Substitutions in a minibinder against an ApaG domain

A methionine at the end of a β-strand marks this site on the target, an ApaG domain from Verrucomicrobiota. It lies where a sheet bearing aliphatic and aromatic side chains meets a proline-serine-leucine loop. The binder is a helical protein of 94 residues. All structures and binding outcomes described here come from computation, not measurement.

Target sequence: MTPLLRKLEGLTVRVDDVIYMPSLDAPQERPHPFVYFISIKNESDEKVTIRGRKWIVREDDGEVIVVEGDGVVGQSPVIAPGEHFSYNSYHVTRGDSVAEGAFFGETEDGDWVFTRIPEFQLKVPGWA

Starting binder sequence: DEEILEELRKILKRLEKKLEELFGPEEKWVSPFKMGERHGVLGRFFFWLRIAIKDILSGKKPPENAKEVMEKFERSLKKNPEIYKVFLEIVKNN

Folding the sequences together gives this model.
């Protein structure tokens, strides 16, 4: 049986803040690091385990970087109804960019679910 | 100004002491490439805070950004009560 991937209504994502951090190590070709803070809140009636994420970061010059992997920050958080999970990480960019993505999870019944990460800007400050 | 920078220097000293208490010698917590699973959400948060303060102290960010940066960190911390308590100890010398 091939389970369907469905949007879990009530599982929502908020991008709490983004901070430009020029002292953070970054590769030469993408020298602009941004730390982001994410909250995933479960207002559904289903317990969900977050199993992965996919990020799509679009540079203003048209380049698209896809970042995906298992878990978040090395964890597979379990989010019960009414609970939340907050974490932080970073992206490095060449210049001004727009980030978006999705989280993927598994319910107790074995259903695969997703929720979208709202689009947010990664803008290099004019003084940088 | 200089008053803002001096306050940030005091906060940085307390933060680095806390990082040493949690994670041992400085070499274990100064590299973002080593922060993953070893440091968890708590360690990553204080590492980012340390970088943000150093951005201002080194001149890579203007000092007037300090209030905005600290408010962003505090706002994010309120989602995690245990982390927020430690943040208050560092920032307010509680």
């Amino acid at each position: 049986m091939t389970p369907l991937l469905r949007k879990l209504e009530g599982l929502t994502v908020r991008v709490d803040d983004v901070i430009y951090m020029p002292s953070l190590d970054a590769p030469q070709e993408r020298p602009h690091p941004f730390v982001y803070f994410i909250s995933i809140k479960n207002e559904s009636d289903e317990k969900v385990t977050i199993r992965g994420r996919k990020w799509i970061v679009r540079e203003d010059d048209g380049e698209v970087i896809v970042v995906e992997g298992d878990g978040v920050v090395g964890q597979s958080p379990v989010i019960a109804p009414g609970e939340h999970f907050s974490y932080n990480s970073y992206h490095v960019t060449r210049g001004d960019s727009v980030a978006e993505g999705a989280f993927f999870g598994e319910t107790e019944d074995g259903d695969w679910v997703f929720t979208r990460i709202p689009e947010f800007q990664l803008k290099v400050p004019g003084w940088a | 100004d200089e008053e803002i920078l001096e306050e940030l220097r005091k906060i940085l000293k307390r933060l680095e002491k806390k990082l040493e208490e949690l994670f041992g010698p400085e070499e274990k917590w100064v590299s973002p490439f080593k922060m993953g699973e070893r440091h968890g959400v708590l360690g990553r948060f204080f590492f980012w805070l340390r970088i943000a303060i150093k951005d201002i102290l080194s001149g890579k960010k203007p000092p007037e950004n300090a209030k905005e940066v600290m408010e962003k960190f505090e706002r994010s911390l309120k989602k995690n009560p245990e982390i927020y308590k430690v943040f208050l100890e560092i920032v307010k010398n509680n």

At the start, binder helix 3 runs from target Val73 and Tyr87 to Met21 and its neighbouring loop. The binder loop that follows meets target Pro22 and Trp127, and helix 4 covers target Asp17, Ile19 and Phe37. Each candidate is made from, and compared with, the working design, meaning the best design so far.

1. I51Q and F73K replace Ile51 in helix 3, which rests against target Met21, Ser23 and Leu24, and Phe73 in helix 4, which contacts target Ile19, Met21 and Phe37. Predicted affinity decreases sharply, and the pair is discarded. The candidate cannot be placed reliably on the target. Polar side chains probably suit this largely hydrophobic surface poorly, although the two effects cannot be separated.

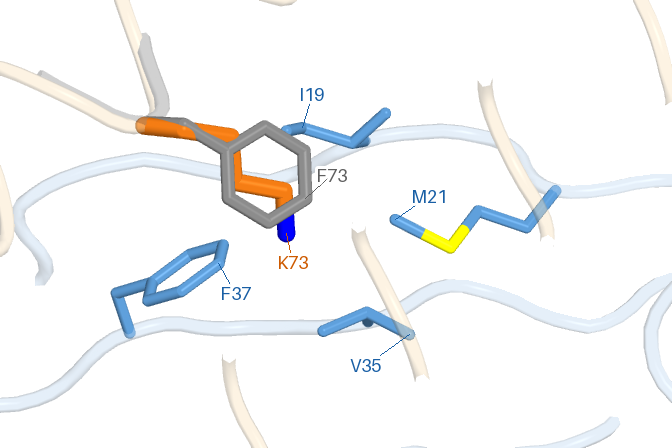
F73K overlaid on the earlier design's pose, with the old side chain in gray, the new one in orange, and target Ile19, Met21, Val35 and Phe37 in blue. The close-ups each come from a single predicted structure, whose polar contacts are dashed; the text goes by what most predictions agree on, which may be fewer bonds.

2. F47T changes a helix 3 phenylalanine that lies against target Leu24. The result is a large decrease in predicted affinity, so Phe47 stays. No dependable binding mode emerges. Threonine is smaller, more polar and less suited to a helix, so it may both uncover the target leucine and unsettle helix 3.

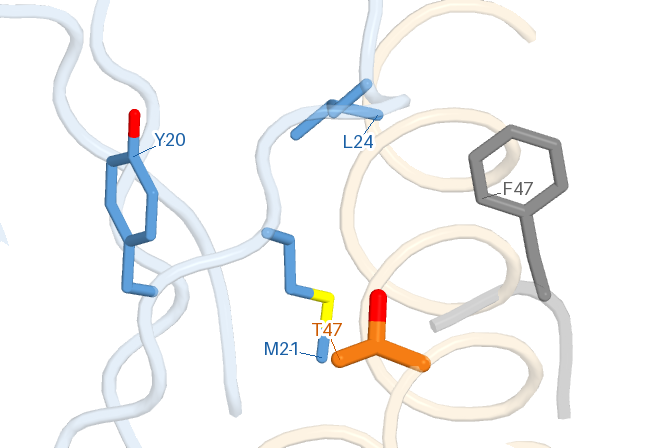
F47T overlaid on the earlier design's pose, with target Tyr20, Met21 and Leu24.

3. I51L and K61I alter Ile51, next to target Met21, Ser23 and Leu24, and loop residue Lys61, which touches target Pro22 and Trp127 and hydrogen-bonds to the Tyr20 backbone. Predicted affinity increases, and this candidate becomes the working design. Leu51 keeps the same partners, while Ile61 retains the proline and tryptophan contacts without the hydrogen bond. Nearby, binder Lys60 gains a hydrogen bond to target Ser23. Leucine's preference for helices and isoleucine's nonpolar surface could each help, but neither substitution is tested alone.

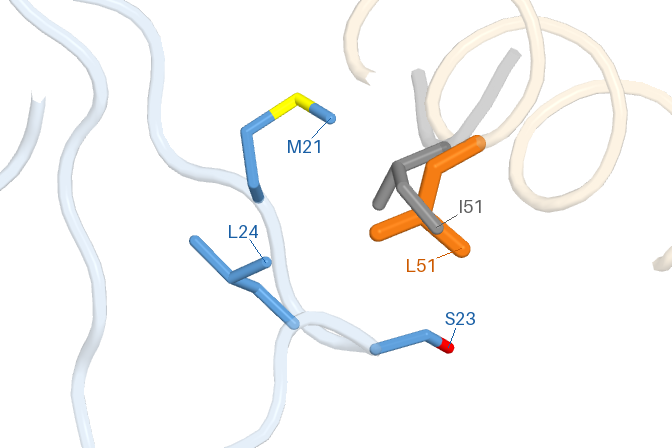
I51L beside target Met21, Ser23 and Leu24.

4. R44D reverses the charge of a helix 3 arginine in contact with target Val73 and Asn88. Predicted affinity decreases, and Arg44 is retained. Asp44 only grazes target Asn88, and other contacts shift, with binder Phe73 losing target Phe37. Aspartate is probably too short to cover the surface that arginine reaches.

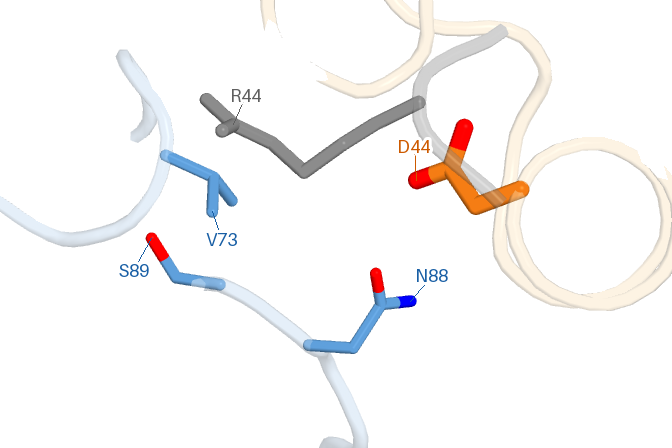
R44D with target Val73, Asn88 and Ser89.

5. V69W enlarges a helix 4 valine that makes only marginal contact with target Ile19. A steep decrease in predicted affinity follows, leaving the working design unchanged. Trp69 reaches target Ile19 and Met21, but binder Lys72 loses its hydrogen bond to the backbone of target Val18. The bulky ring may prevent helix 4 from seating closely along the strand.

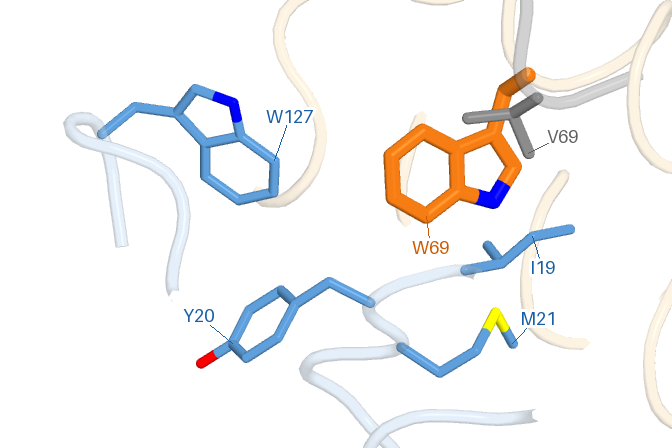
V69W among target Ile19, Tyr20, Met21 and Trp127.

6. A52M and D55S both fall in helix 3, where Ala52 touches target Met21 and Asp55 hydrogen-bonds to the backbone and side chain of target Ser23. Together they decrease predicted affinity greatly, and neither is kept. The binder's placement becomes uncertain. Methionine may crowd a close contact, serine may fail to reproduce the carboxylate's hydrogen bonds, or both.

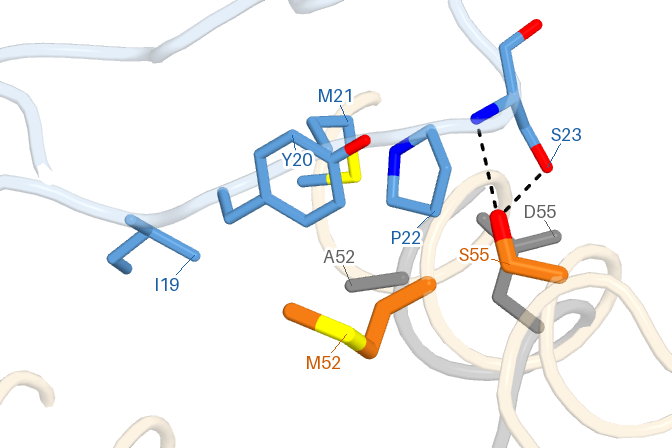
A52M and D55S with the target segment from Ile19 to Ser23.

7. W48F replaces a helix 3 tryptophan that contacts target Leu24, Val35, Asn88, Ser89 and Tyr90 and hydrogen-bonds to that asparagine. Predicted affinity increases markedly, and the substitution is carried forward. Phe48 lies against target Leu24, Val35 and Asn88 without the hydrogen bond. Binder Phe45 now meets target Asn88, and binder Val69 settles against target Ile19. The smaller ring plausibly allows a closer overall fit that outweighs the lost polar contact.

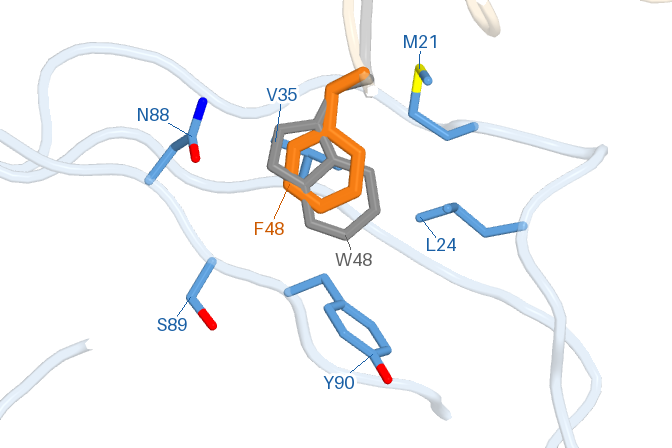
W48F surrounded by target Met21, Leu24, Val35, Asn88, Ser89 and Tyr90.

8. D55L and I61K change Asp55, which touches target Pro22 and hydrogen-bonds to Ser23, and Ile61, which rests on target Pro22 and Trp127. There is a large decrease in predicted affinity, and both are set aside. The model offers no trustworthy arrangement of the complex. Leucine cannot form aspartate's side-chain hydrogen bonds, whereas Lys61 is accommodated in the starting design. D55L is therefore the likelier cause, though it is not isolated.

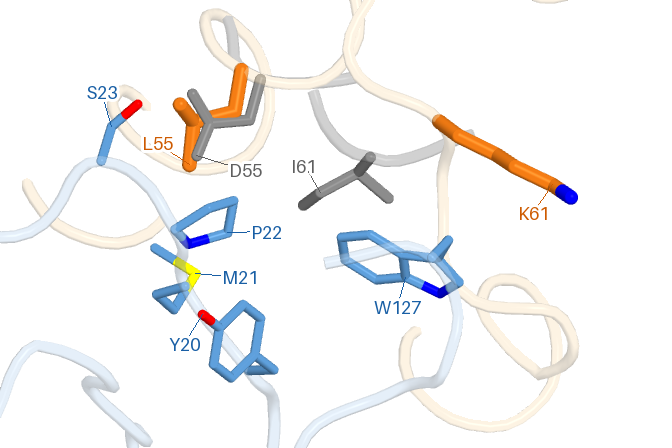
D55L and I61K overlaid on the earlier design's pose, with target Tyr20, Met21, Pro22, Ser23 and Trp127.

9. K13E reverses a charge in helix 1, at a lysine with no persistent target contact. Predicted affinity is essentially unchanged, and the working design keeps Lys13. Glu13 also finds no steady partner on the target, which probably explains why the charge matters little.

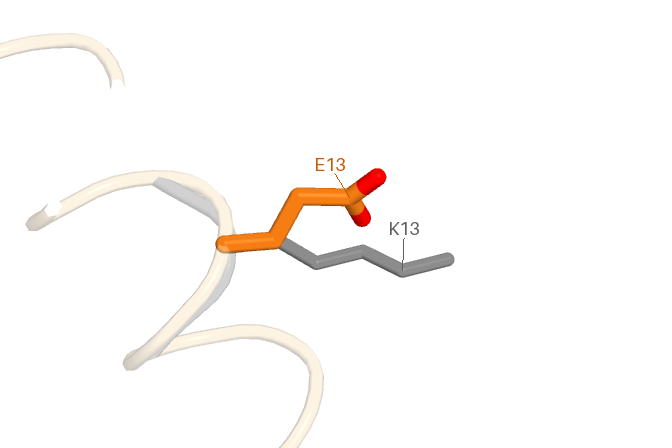
K13E, with no target residue near enough to be drawn.

10. K60R and P62L modify the binder loop, where Lys60 hydrogen-bonds to target Ser23 and Pro62 lies against target Trp127. This pair decreases predicted affinity and is not adopted. Arg60 exchanges the hydrogen bond for contact with target Pro22, while Leu62 still meets the tryptophan. Losing that bond or proline's rigidity could be responsible, despite a new hydrogen bond from binder Lys79 to target Ser39.

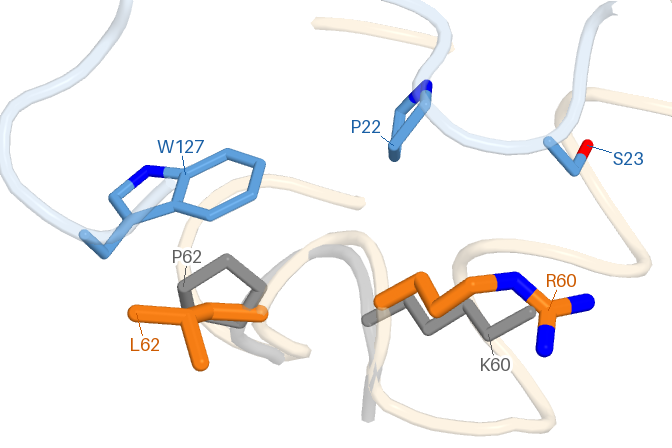
K60R and P62L near target Pro22, Ser23 and Trp127.

11. G36F adds a ring to helix 2 at a glycine that just brushes target Val73. Predicted affinity stays about level, so Gly36 remains. Phe36 spreads over target Val73, Gly74 and Gln75, and binder Arg44 gains a hydrogen bond to target Ser89, while binder Phe45 loses target Asn88. The contacts do not clearly explain why the added coverage brings no benefit.

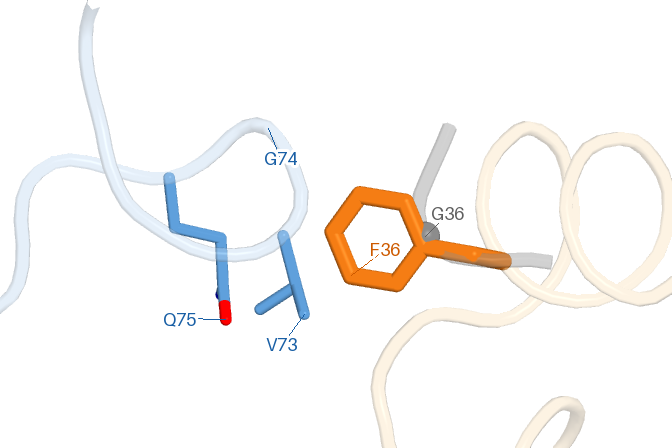
G36F with target Val73, Gly74 and Gln75.

12. K60H exchanges the loop lysine that hydrogen-bonds to target Ser23. No appreciable change in predicted affinity results, and Lys60 is kept. His60 bonds to the same serine, suggesting that either polar side chain can fill this role.

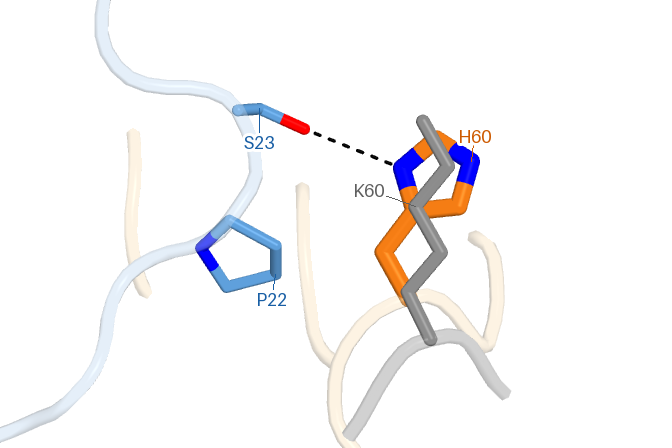
K60H beside target Pro22 and Ser23.

13. V69R puts arginine in place of the helix 4 valine, which now rests against target Ile19. Predicted affinity decreases substantially, and Val69 stays. Arg69 keeps that contact and adds a hydrogen bond to the backbone of target Tyr20, but binder Ala52 loses target Met21. Tryptophan and arginine differ in chemistry yet fare similarly here, which points to limited room.

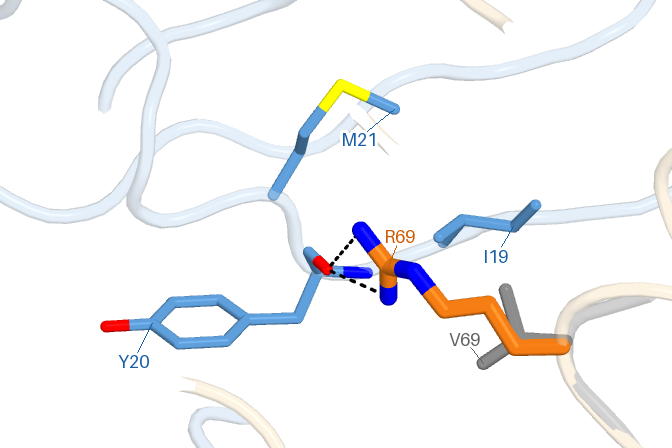
V69R with target Ile19, Tyr20 and Met21.

14. F33D replaces a helix 2 phenylalanine that leans on target Tyr90. With a large increase in predicted affinity, this candidate becomes the working design. Asp33 maintains the contact and adds a hydrogen bond to the tyrosine, and binder Pro32 now touches it too. The likely advantage is a match to both parts of tyrosine, with a carboxylate for its hydroxyl and a proline for its ring.

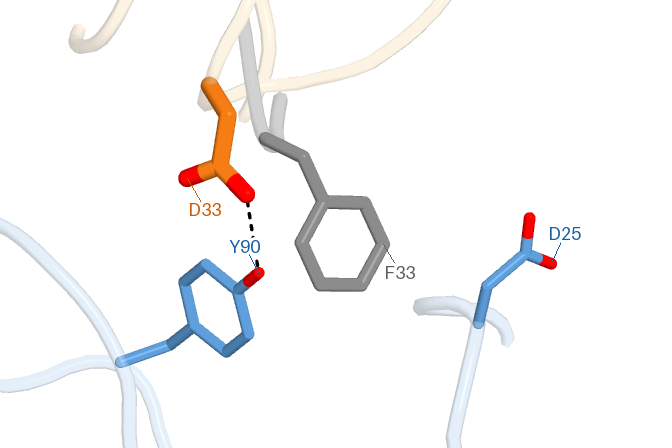
F33D near target Asp25 and Tyr90.

15. V41I and S76N alter Val41 in helix 3, which contacts target Phe85 and Tyr87, and Ser76 in helix 4, which contacts target Phe37. Predicted affinity holds roughly steady, and neither is carried forward. Ile41 keeps target Phe85 but loses Tyr87, while Asn76 keeps target Phe37 and hydrogen-bonds to Asp17. The substitutions may each be neutral or may offset one another.

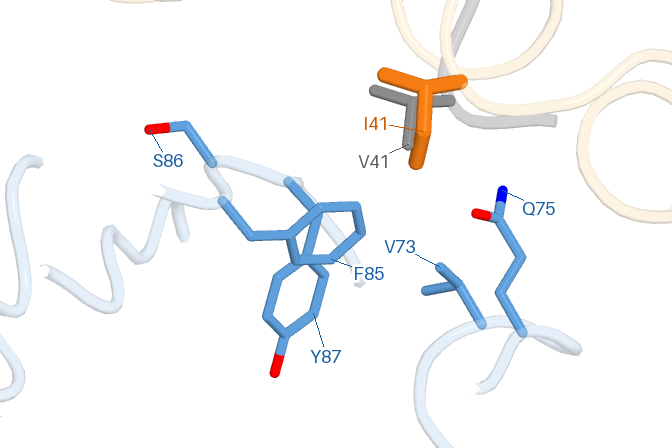
V41I with target Val73, Gln75, Phe85, Ser86 and Tyr87.

16. P32W replaces the helix 2 proline that sits against target Leu24 and Tyr90. Predicted affinity decreases, so Pro32 is retained. Trp32 makes no lasting target contact, and neighbouring Asp33 loses both its hydrogen bond and its packing with target Tyr90. Proline appears to position the aspartate as well as supplying contacts of its own.

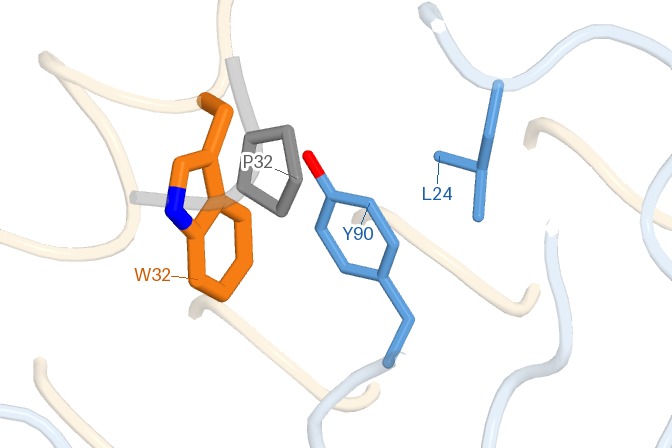
P32W with target Leu24 and Tyr90.

17. F48W restores tryptophan in helix 3, where Phe48 now contacts target Leu24, Val35, Asn88, Ser89 and Tyr90. The reversal decreases predicted affinity strongly, and Phe48 stays. Trp48 regains the hydrogen bond to target Asn88, but binder Val41 loses target Phe85 and Tyr87, and binder Val69 loses target Ile19. As in candidate 7, the larger ring seems to cost packing elsewhere.

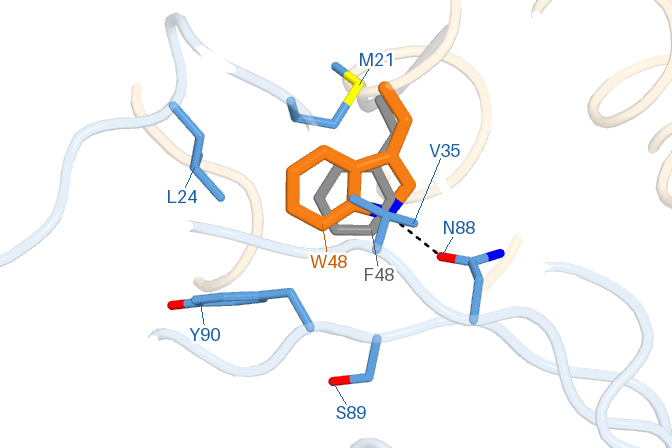
F48W among target Met21, Leu24, Val35, Asn88, Ser89 and Tyr90.

The best design in the series is candidate 14, which carries F33D, W48F, I51L and K61I. Its predicted affinity is far higher than that of the starting design, and its interface is modelled with confidence.

Final binder sequence: DEEILEELRKILKRLEKKLEELFGPEEKWVSPDKMGERHGVLGRFFFFLRLAIKDILSGKIPPENAKEVMEKFERSLKKNPEIYKVFLEIVKNN

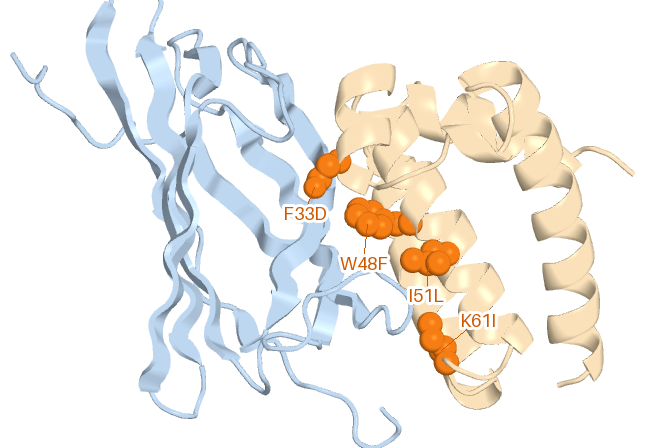
The whole final complex, with the target in pale blue, the binder in pale orange and side chains that differ from the start as orange spheres.

The predictions favor a hydrophobic centre whose side chains are sized to fit. Binder position 48 prefers phenylalanine to tryptophan against target Leu24, Val35 and Asn88, and position 69 prefers valine to tryptophan or arginine against target Ile19. Phenylalanine is strongly favored over threonine at binder position 47. Binder Leu51, Ala52 and Phe73 together cover target Met21, Ile19 and Phe37, and binder Ile61 and Pro62 meet target Trp127, although the evidence for these positions comes only from paired substitutions.

Around this centre, the predictions favor specific polar partners. Binder Asp33, supported by Pro32, engages target Tyr90. Target Ser23 is met by binder Asp55, varied only in pairs, and by lysine or histidine at position 60. Binder position 44 favors arginine's reach toward target Val73 over a short aspartate. The changes to avoid are added bulk at binder positions 32, 48 and 69, polar residues in the hydrophobic centre, and loss of the hydrogen bonds to target Ser23. An extra contact or hydrogen bond does not by itself increase predicted affinity, particularly when it disturbs packing elsewhere.